Designing a minibinder against a DUF123 protein

The target is a DUF123 domain-containing protein from a Deltaproteobacteria bacterium, or possibly one domain of it.

Target sequence: MVNHRSISSDNLSRSKGQNKSTHKSPIVVDNKPGKNCFPGFLPVISYQLIIKLSQESMIKVGRLGEFHFPAGWYIYTGSARRNVSARIKRHSSKVKKLGWHIDYLLASPYSEIVEIKKSLIPECELNQGTPGIVIIKGFGASDCKNKCKSHLKYLGTSWR

The site runs from a strand through a largely nonpolar loop into a helix. Against it lies a helical minibinder of 81 residues.

Starting binder: MESDEEIFKETMYDWFRVFANKFKRNKKRAKKLARYFLRLAKKYGLLKRAKRDFNKKYKKEKSSKKLIKFFNKIVEEVKKE

The binder's first helix follows the target from Lys118 and Ser119, past Leu120 and Ile121, to Glu125, Gln128 and Gly129, while its second helix reaches Pro122. All structures and binding changes here are computer predictions, not measurements. Each design modifies the best design so far. Substituted residues are the binder's, and the residues they touch are the target's.

Q: Glu2 grazes Lys118, Ile7 packs on Lys118 and Ser119, and Arg17 hydrogen-bonds to the Gly129 backbone. What effect do Glu2 to Arg, Ile7 to Val and Arg17 to Lys have?

A: Predicted affinity decreases. No reliable pose emerges, so any reason is tentative, but shorter side chains at 7 and 17 may loosen both ends of the helix.

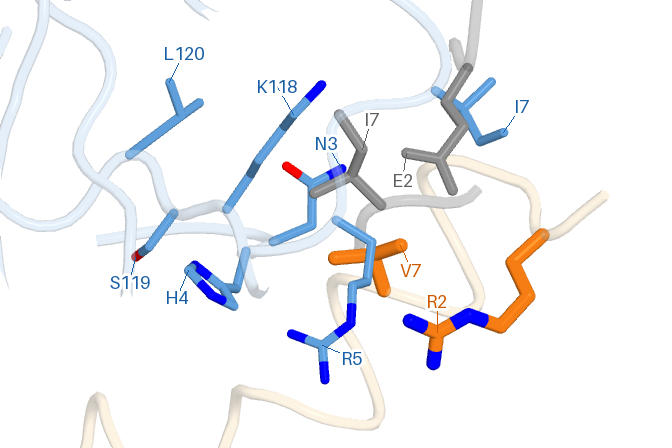
Ile7 to Val and Glu2 to Arg near target Lys118 and Ser119, with old side chains gray, new ones orange and target residues blue. In every panel, a dashed line is a polar contact in that particular model; only those that persist from model to model count as bonds in the text.

Q: Asp4 rests on Leu120, and Phe37 has no steady partner. Do Asp4 to Leu and Phe37 to Met impair binding?

A: No, predicted binding improves greatly, and both are kept. The pose shifts and Leu4 packs on Pro43, while Met37 finds no steady partner. Removing a charge from a nonpolar surface probably helps, though neither substitution is tried alone.

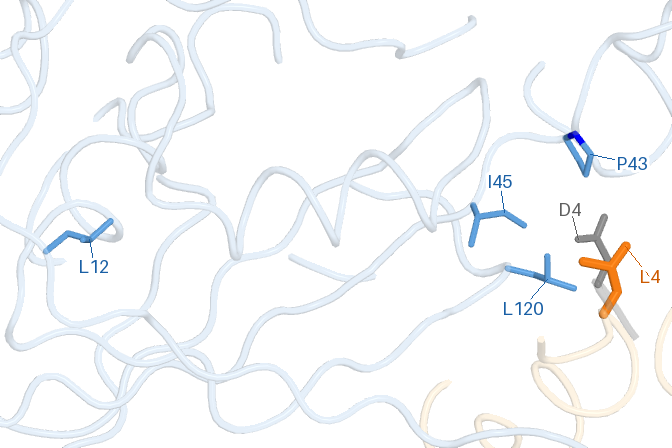
Asp4 to Leu near target Pro43, Ile45 and Leu120.

Q: Glu2 brushes Lys118, and Lys57, in the third helix, has no lasting target contact. Do Glu2 to Lys and Lys57 to Arg make a stronger binder?

A: No, the prediction is about equivalent, and neither is kept. Neither new residue holds the target, which may explain the indifference.

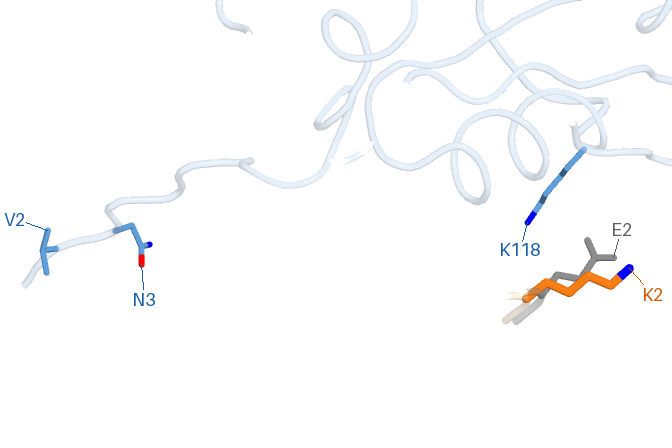
Glu2 to Lys near target Lys118.

Q: Asn21 lies on Gly129, and Leu38 has no steady partner. What would you anticipate from Asn21 to Met with Leu38 to Asn?

A: A large predicted decline. Met21 still touches Gly129, but the pose shifts, and binder Thr11 and Trp15 lose Ser119 and Leu120 respectively. Asn38 makes no steady contact; asparagine suits helices poorly and may unsettle the binder's fold.

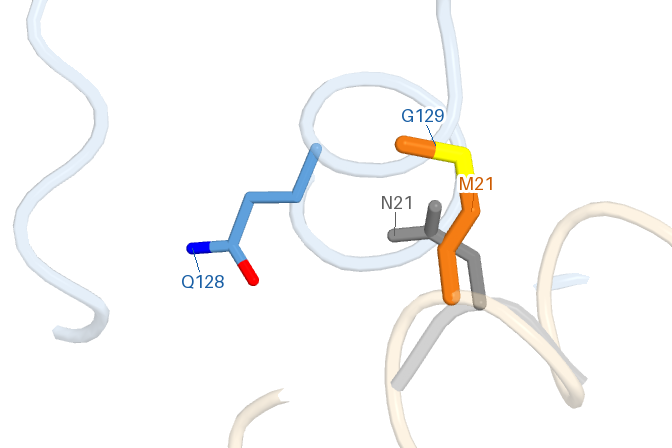
Asn21 to Met near target Gln128 and Gly129, with the old binder laid onto the new pose.

Q: Glu2 barely reaches Lys118, and Leu33 packs on Pro122 and Glu125. After Glu2 to Lys and Leu33 to Ile, how well does the design bind?

A: Less well, by prediction. Ile33 keeps Glu125 but loses Pro122. Since Lys2 seemed harmless earlier, suspicion falls on isoleucine, whose branch near the backbone may fit poorly here.

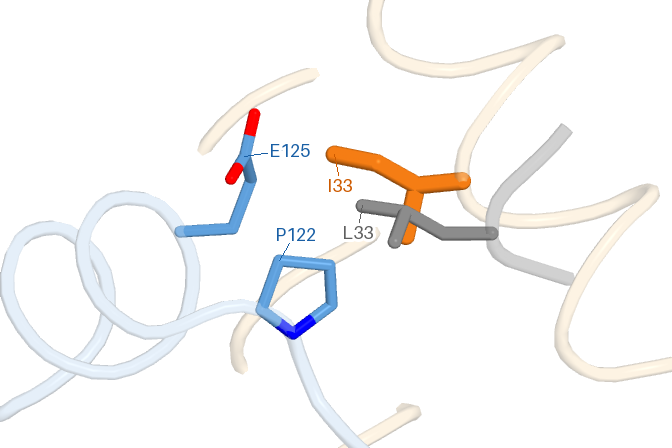
Leu33 to Ile near target Pro122 and Glu125.

Q: Val18 touches Ile121, Glu125 and Leu126, Leu33 touches Pro122 and Glu125, and Tyr44 has no steady partner. What effect do Val18 to Ile, Leu33 to Phe and Tyr44 to Phe have?

A: Predicted affinity increases, and all three carry forward. In a shifted pose, Ile18 and Phe33 both pack on Ile121, Phe44 reaches Leu120, and binder Leu4 gains Ile45 and Leu120. Better coverage of the nonpolar loop plausibly outweighs the loss of two polar contacts to the target helix.

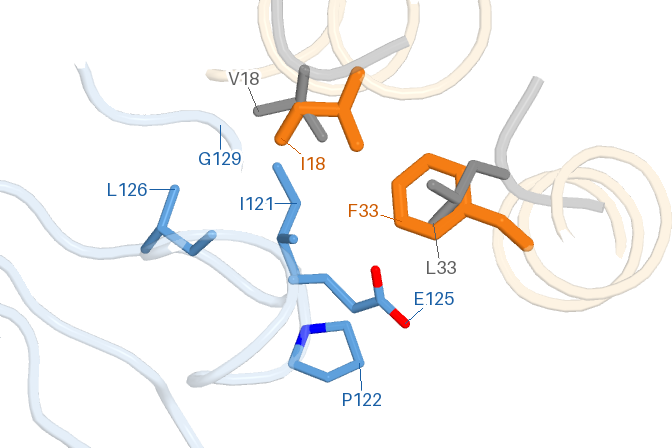
Val18 to Ile and Leu33 to Phe near target Ile121, Pro122 and Glu125.

Q: Asp14 grazes Ile121, and Trp15 covers Leu120 and Ile121. Do Asp14 to Asn and Trp15 to Leu impair binding?

A: Yes, predicted binding is severely impaired. Asn14 still grazes Ile121, but Leu15 loses Leu120, as do binder Leu4 and Leu40. The broad tryptophan ring may seat the binder in a way leucine cannot.

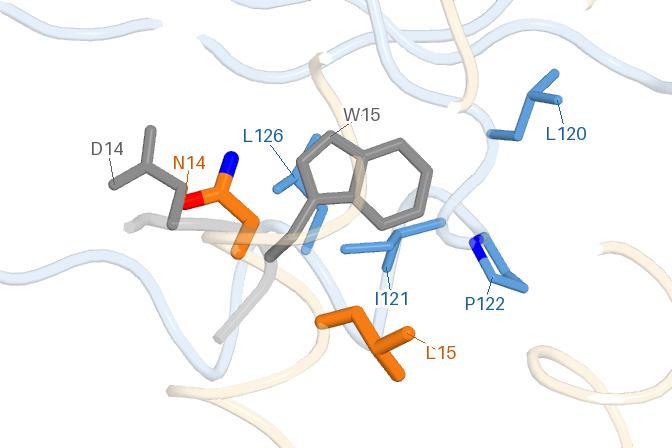
Trp15 to Leu and Asp14 to Asn near target Leu120 and Ile121.

Q: Phe8 brushes Leu120, and Ile18 packs on Ile121. Do Phe8 to Asn and Ile18 to Lys make a stronger binder?

A: No, it is predicted to be much weaker, with no trustworthy pose. Both substitutions put polar groups beside nonpolar target residues, where shedding water is probably costly.

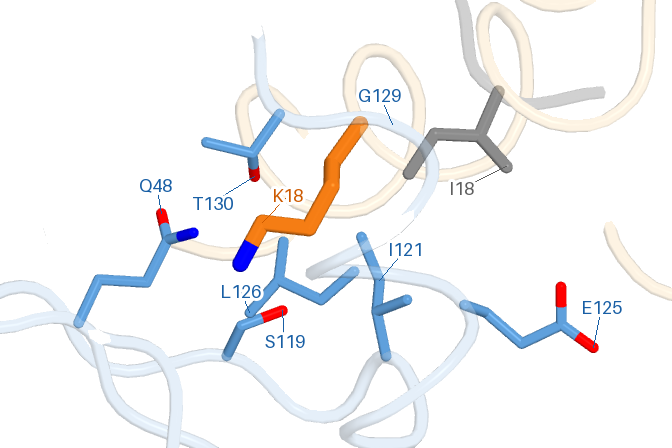
Ile18 to Lys near target Ile121 and Glu125, with the variant laid onto the earlier pose.

Q: Glu2 grazes Lys118, Leu4 packs on Ile45 and Leu120, and Tyr36 rests on Pro122. What would you anticipate from Glu2 to Gln, Leu4 to Phe and Tyr36 to Arg?

A: A predicted decline. Gln2 packs on Lys118, Phe4 trades Ile45 for target Phe38, and Arg36 scarcely touches Pro122. Aromatic rings stack well on proline, so losing the tyrosine may contribute.

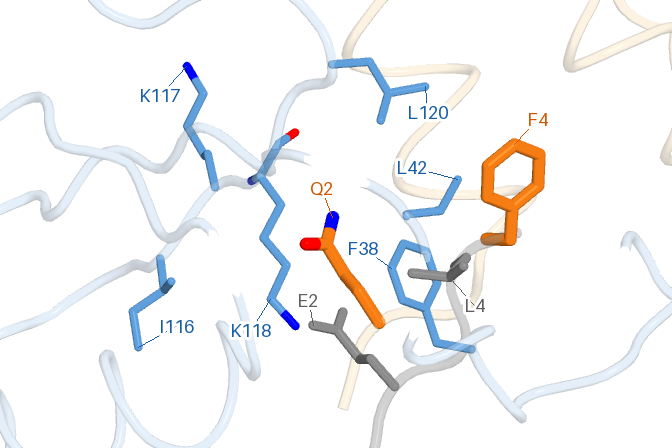
Leu4 to Phe and Glu2 to Gln near target Phe38, Lys118 and Leu120, with the old binder laid onto the new pose.

Q: Phe8 skims Leu120, and Phe44 packs on it. After Phe8 to Arg and Phe44 to Tyr, how well does the design bind?

A: Far less well, by prediction. Arg8 still skims Leu120, while Tyr44 leaves it and only brushes Pro43. A charge and a hydroxyl both seem ill suited to this greasy patch.

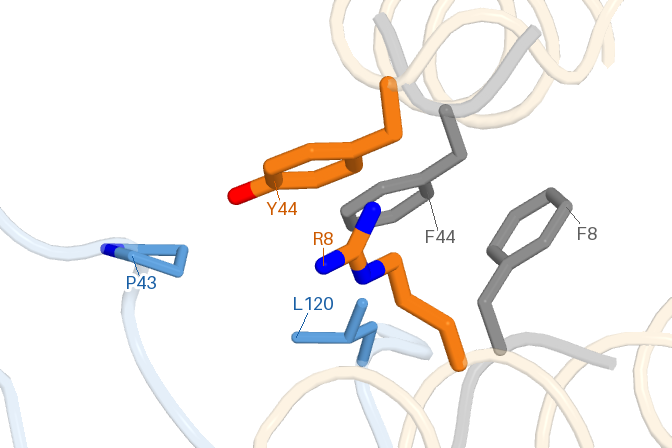
Phe44 to Tyr and Phe8 to Arg near target Pro43 and Leu120.

Q: Leu4 touches Ile45 and Leu120, and Ile7 lies along Lys118, Ser119 and Leu120. What effect do Leu4 to Phe and Ile7 to Thr have?

A: Predicted affinity decreases sharply. Thr7 keeps its partners and Phe4 adds Val29 and Pro43, yet binder Trp15 and Leu40 lose Leu120. The bulky ring may push the binder out of place, or threonine may be too small and polar.

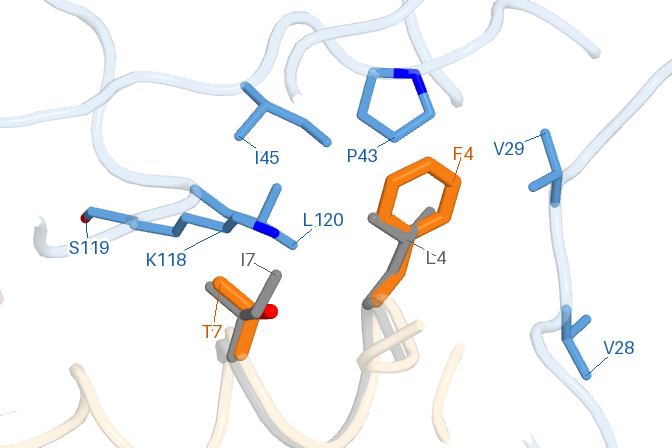
Leu4 to Phe and Ile7 to Thr near target Ile45, Ser119 and Leu120, with the old binder laid onto the new pose.

Q: Leu4 sits on Ile45 and Leu120, and Phe8 grazes Leu120. Do Leu4 to Met and Phe8 to Ile impair binding?

A: Yes, heavily, in the prediction. The binder adopts a different pose, with Met4 on Ile27 and Ile8 barely on Leu120. Both remain nonpolar, so shape probably matters too.

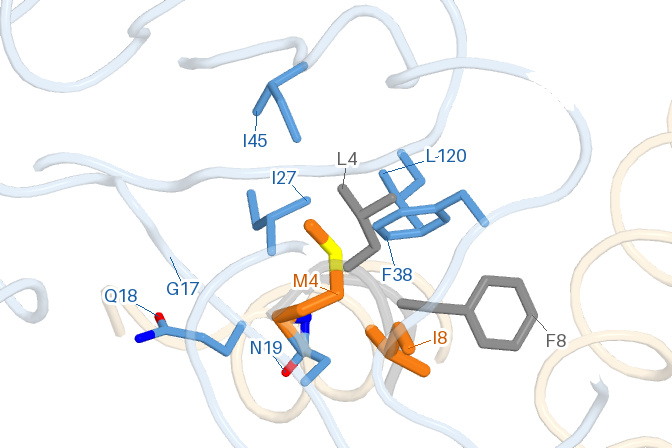
Leu4 to Met and Phe8 to Ile near target Ile27, Ile45 and Leu120, with the old binder laid onto the new pose.

Q: Starting from those same contacts, do Leu4 to Val and Phe8 to Leu make a stronger binder?

A: No, a weaker one is predicted. Val4 trades Ile45 for Pro43, and Leu8 packs on Leu120, but binder Trp15 and Phe44 lose that leucine. The smaller pair may draw the binder into a poorer fit.

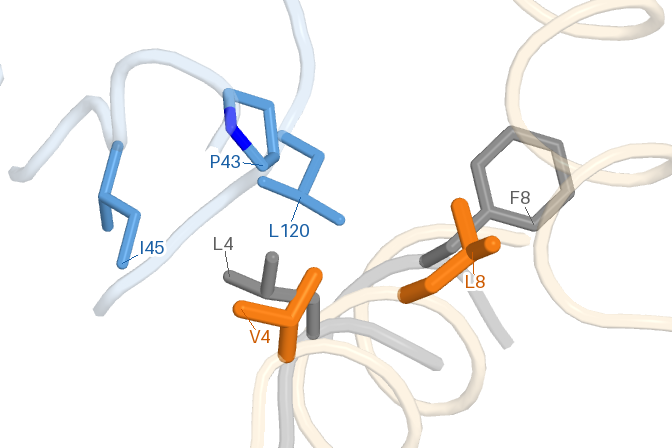
Leu4 to Val and Phe8 to Leu near target Pro43, Ile45 and Leu120.

Q: Phe8 brushes Leu120, and Lys43 lies against target Phe38. What would you anticipate from Phe8 to Leu with Lys43 to Glu?

A: A predicted decline. Both new residues only graze the target, and binder Trp15, Leu40 and Phe44 all leave Leu120. Lysine's long chain and positive charge probably suit an aromatic ring better than glutamate does, though Leu8 may share the blame.

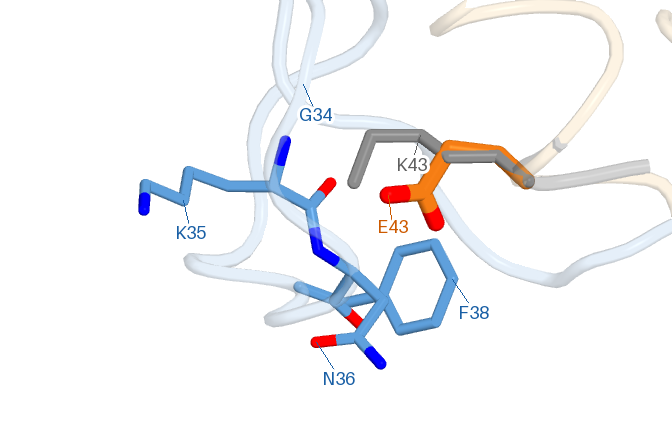
Lys43 to Glu near target Asn36 and Phe38, with the old binder laid onto the new pose.

Q: Asn21 now has no steady partner, and Lys22 forms a salt bridge with Glu125. After Asn21 to Met and Lys22 to Leu, how well does the design bind?

A: Better, by prediction, and both are kept. Met21 packs on Gln128 and Gly129, while Leu22 only brushes the target helix. As the pose shifts, binder Leu4 gains Phe41, and Phe8 settles on Leu120 as Trp15 leaves it. The added packing may outweigh an exposed salt bridge. This also points to Asn38 as the likelier problem in the earlier Met21 design, although the background differs.

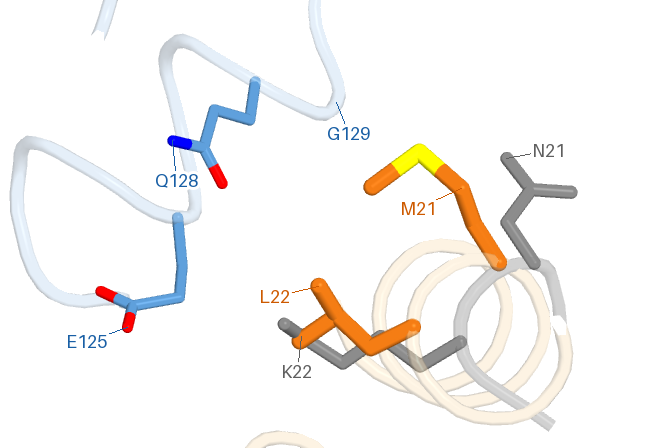
Asn21 to Met and Lys22 to Leu near target Glu125, Gln128 and Gly129.

Q: Arg17 hydrogen-bonds to the Gly129 backbone, Ile18 touches Ile121, Glu125 and Gly129, and Leu40 packs on Phe41 and Leu120. What effect do Arg17 to Pro, Ile18 to Met and Leu40 to Met have?

A: Predicted affinity decreases greatly. Met18 adds Leu126, but Met40 loses Phe41 and Pro17 loses the hydrogen bond. Proline probably also distorts the helix.

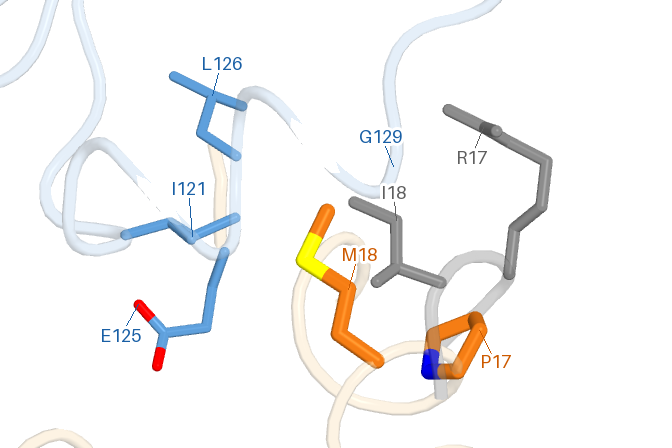
Ile18 to Met and Arg17 to Pro near target Ile121, Glu125 and Gly129.

The best design overall is the one that adds Met21 and Leu22, retaining Leu4, Ile18, Phe33, Met37 and Phe44. It is predicted to bind far better than the start, with a confidently modelled interface.

Final binder: MESLEEIFKETMYDWFRIFAMLFKRNKKRAKKFARYMLRLAKKFGLLKRAKRDFNKKYKKEKSSKKLIKFFNKIVEEVKKE

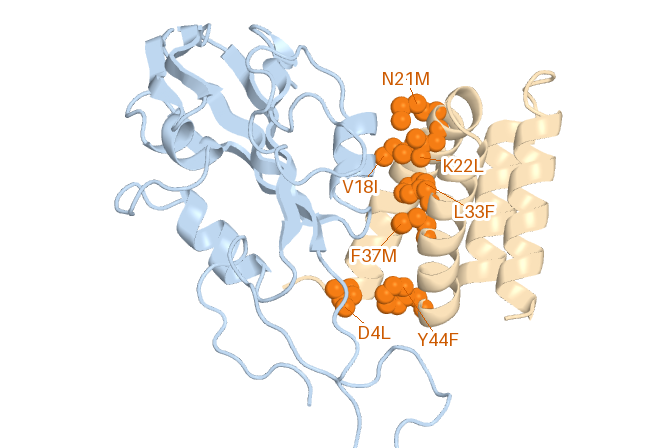
The final complex, with the target pale blue, the binder pale orange and side chains that differ from the start as orange spheres.

What does this target want? Because substitutions came in groups, individual preferences are inferences. The predictions favor a nonpolar cover over its loop and the neighboring Phe41, Pro43 and Ile45. Binder Leu4 fits those three, while Phe8, Leu40 and Phe44 surround Leu120, and Ile7 and Thr11 line the strand. Binder Trp15, Ile18, Phe33 and Met37 enclose Ile121, and aromatic Tyr36 rests on Pro122. At the target helix, the predictions favor Met21 for packing, with long polar side chains nearby: binder Arg17 bonds to the Gly129 backbone, and Arg29 to Glu125, Gln128 and Asn146.

They disfavor polar groups in the nonpolar cover, smaller side chains at binder positions 7, 8 and 15, reshaping Leu4, and proline or asparagine at helical positions such as 17 and 38.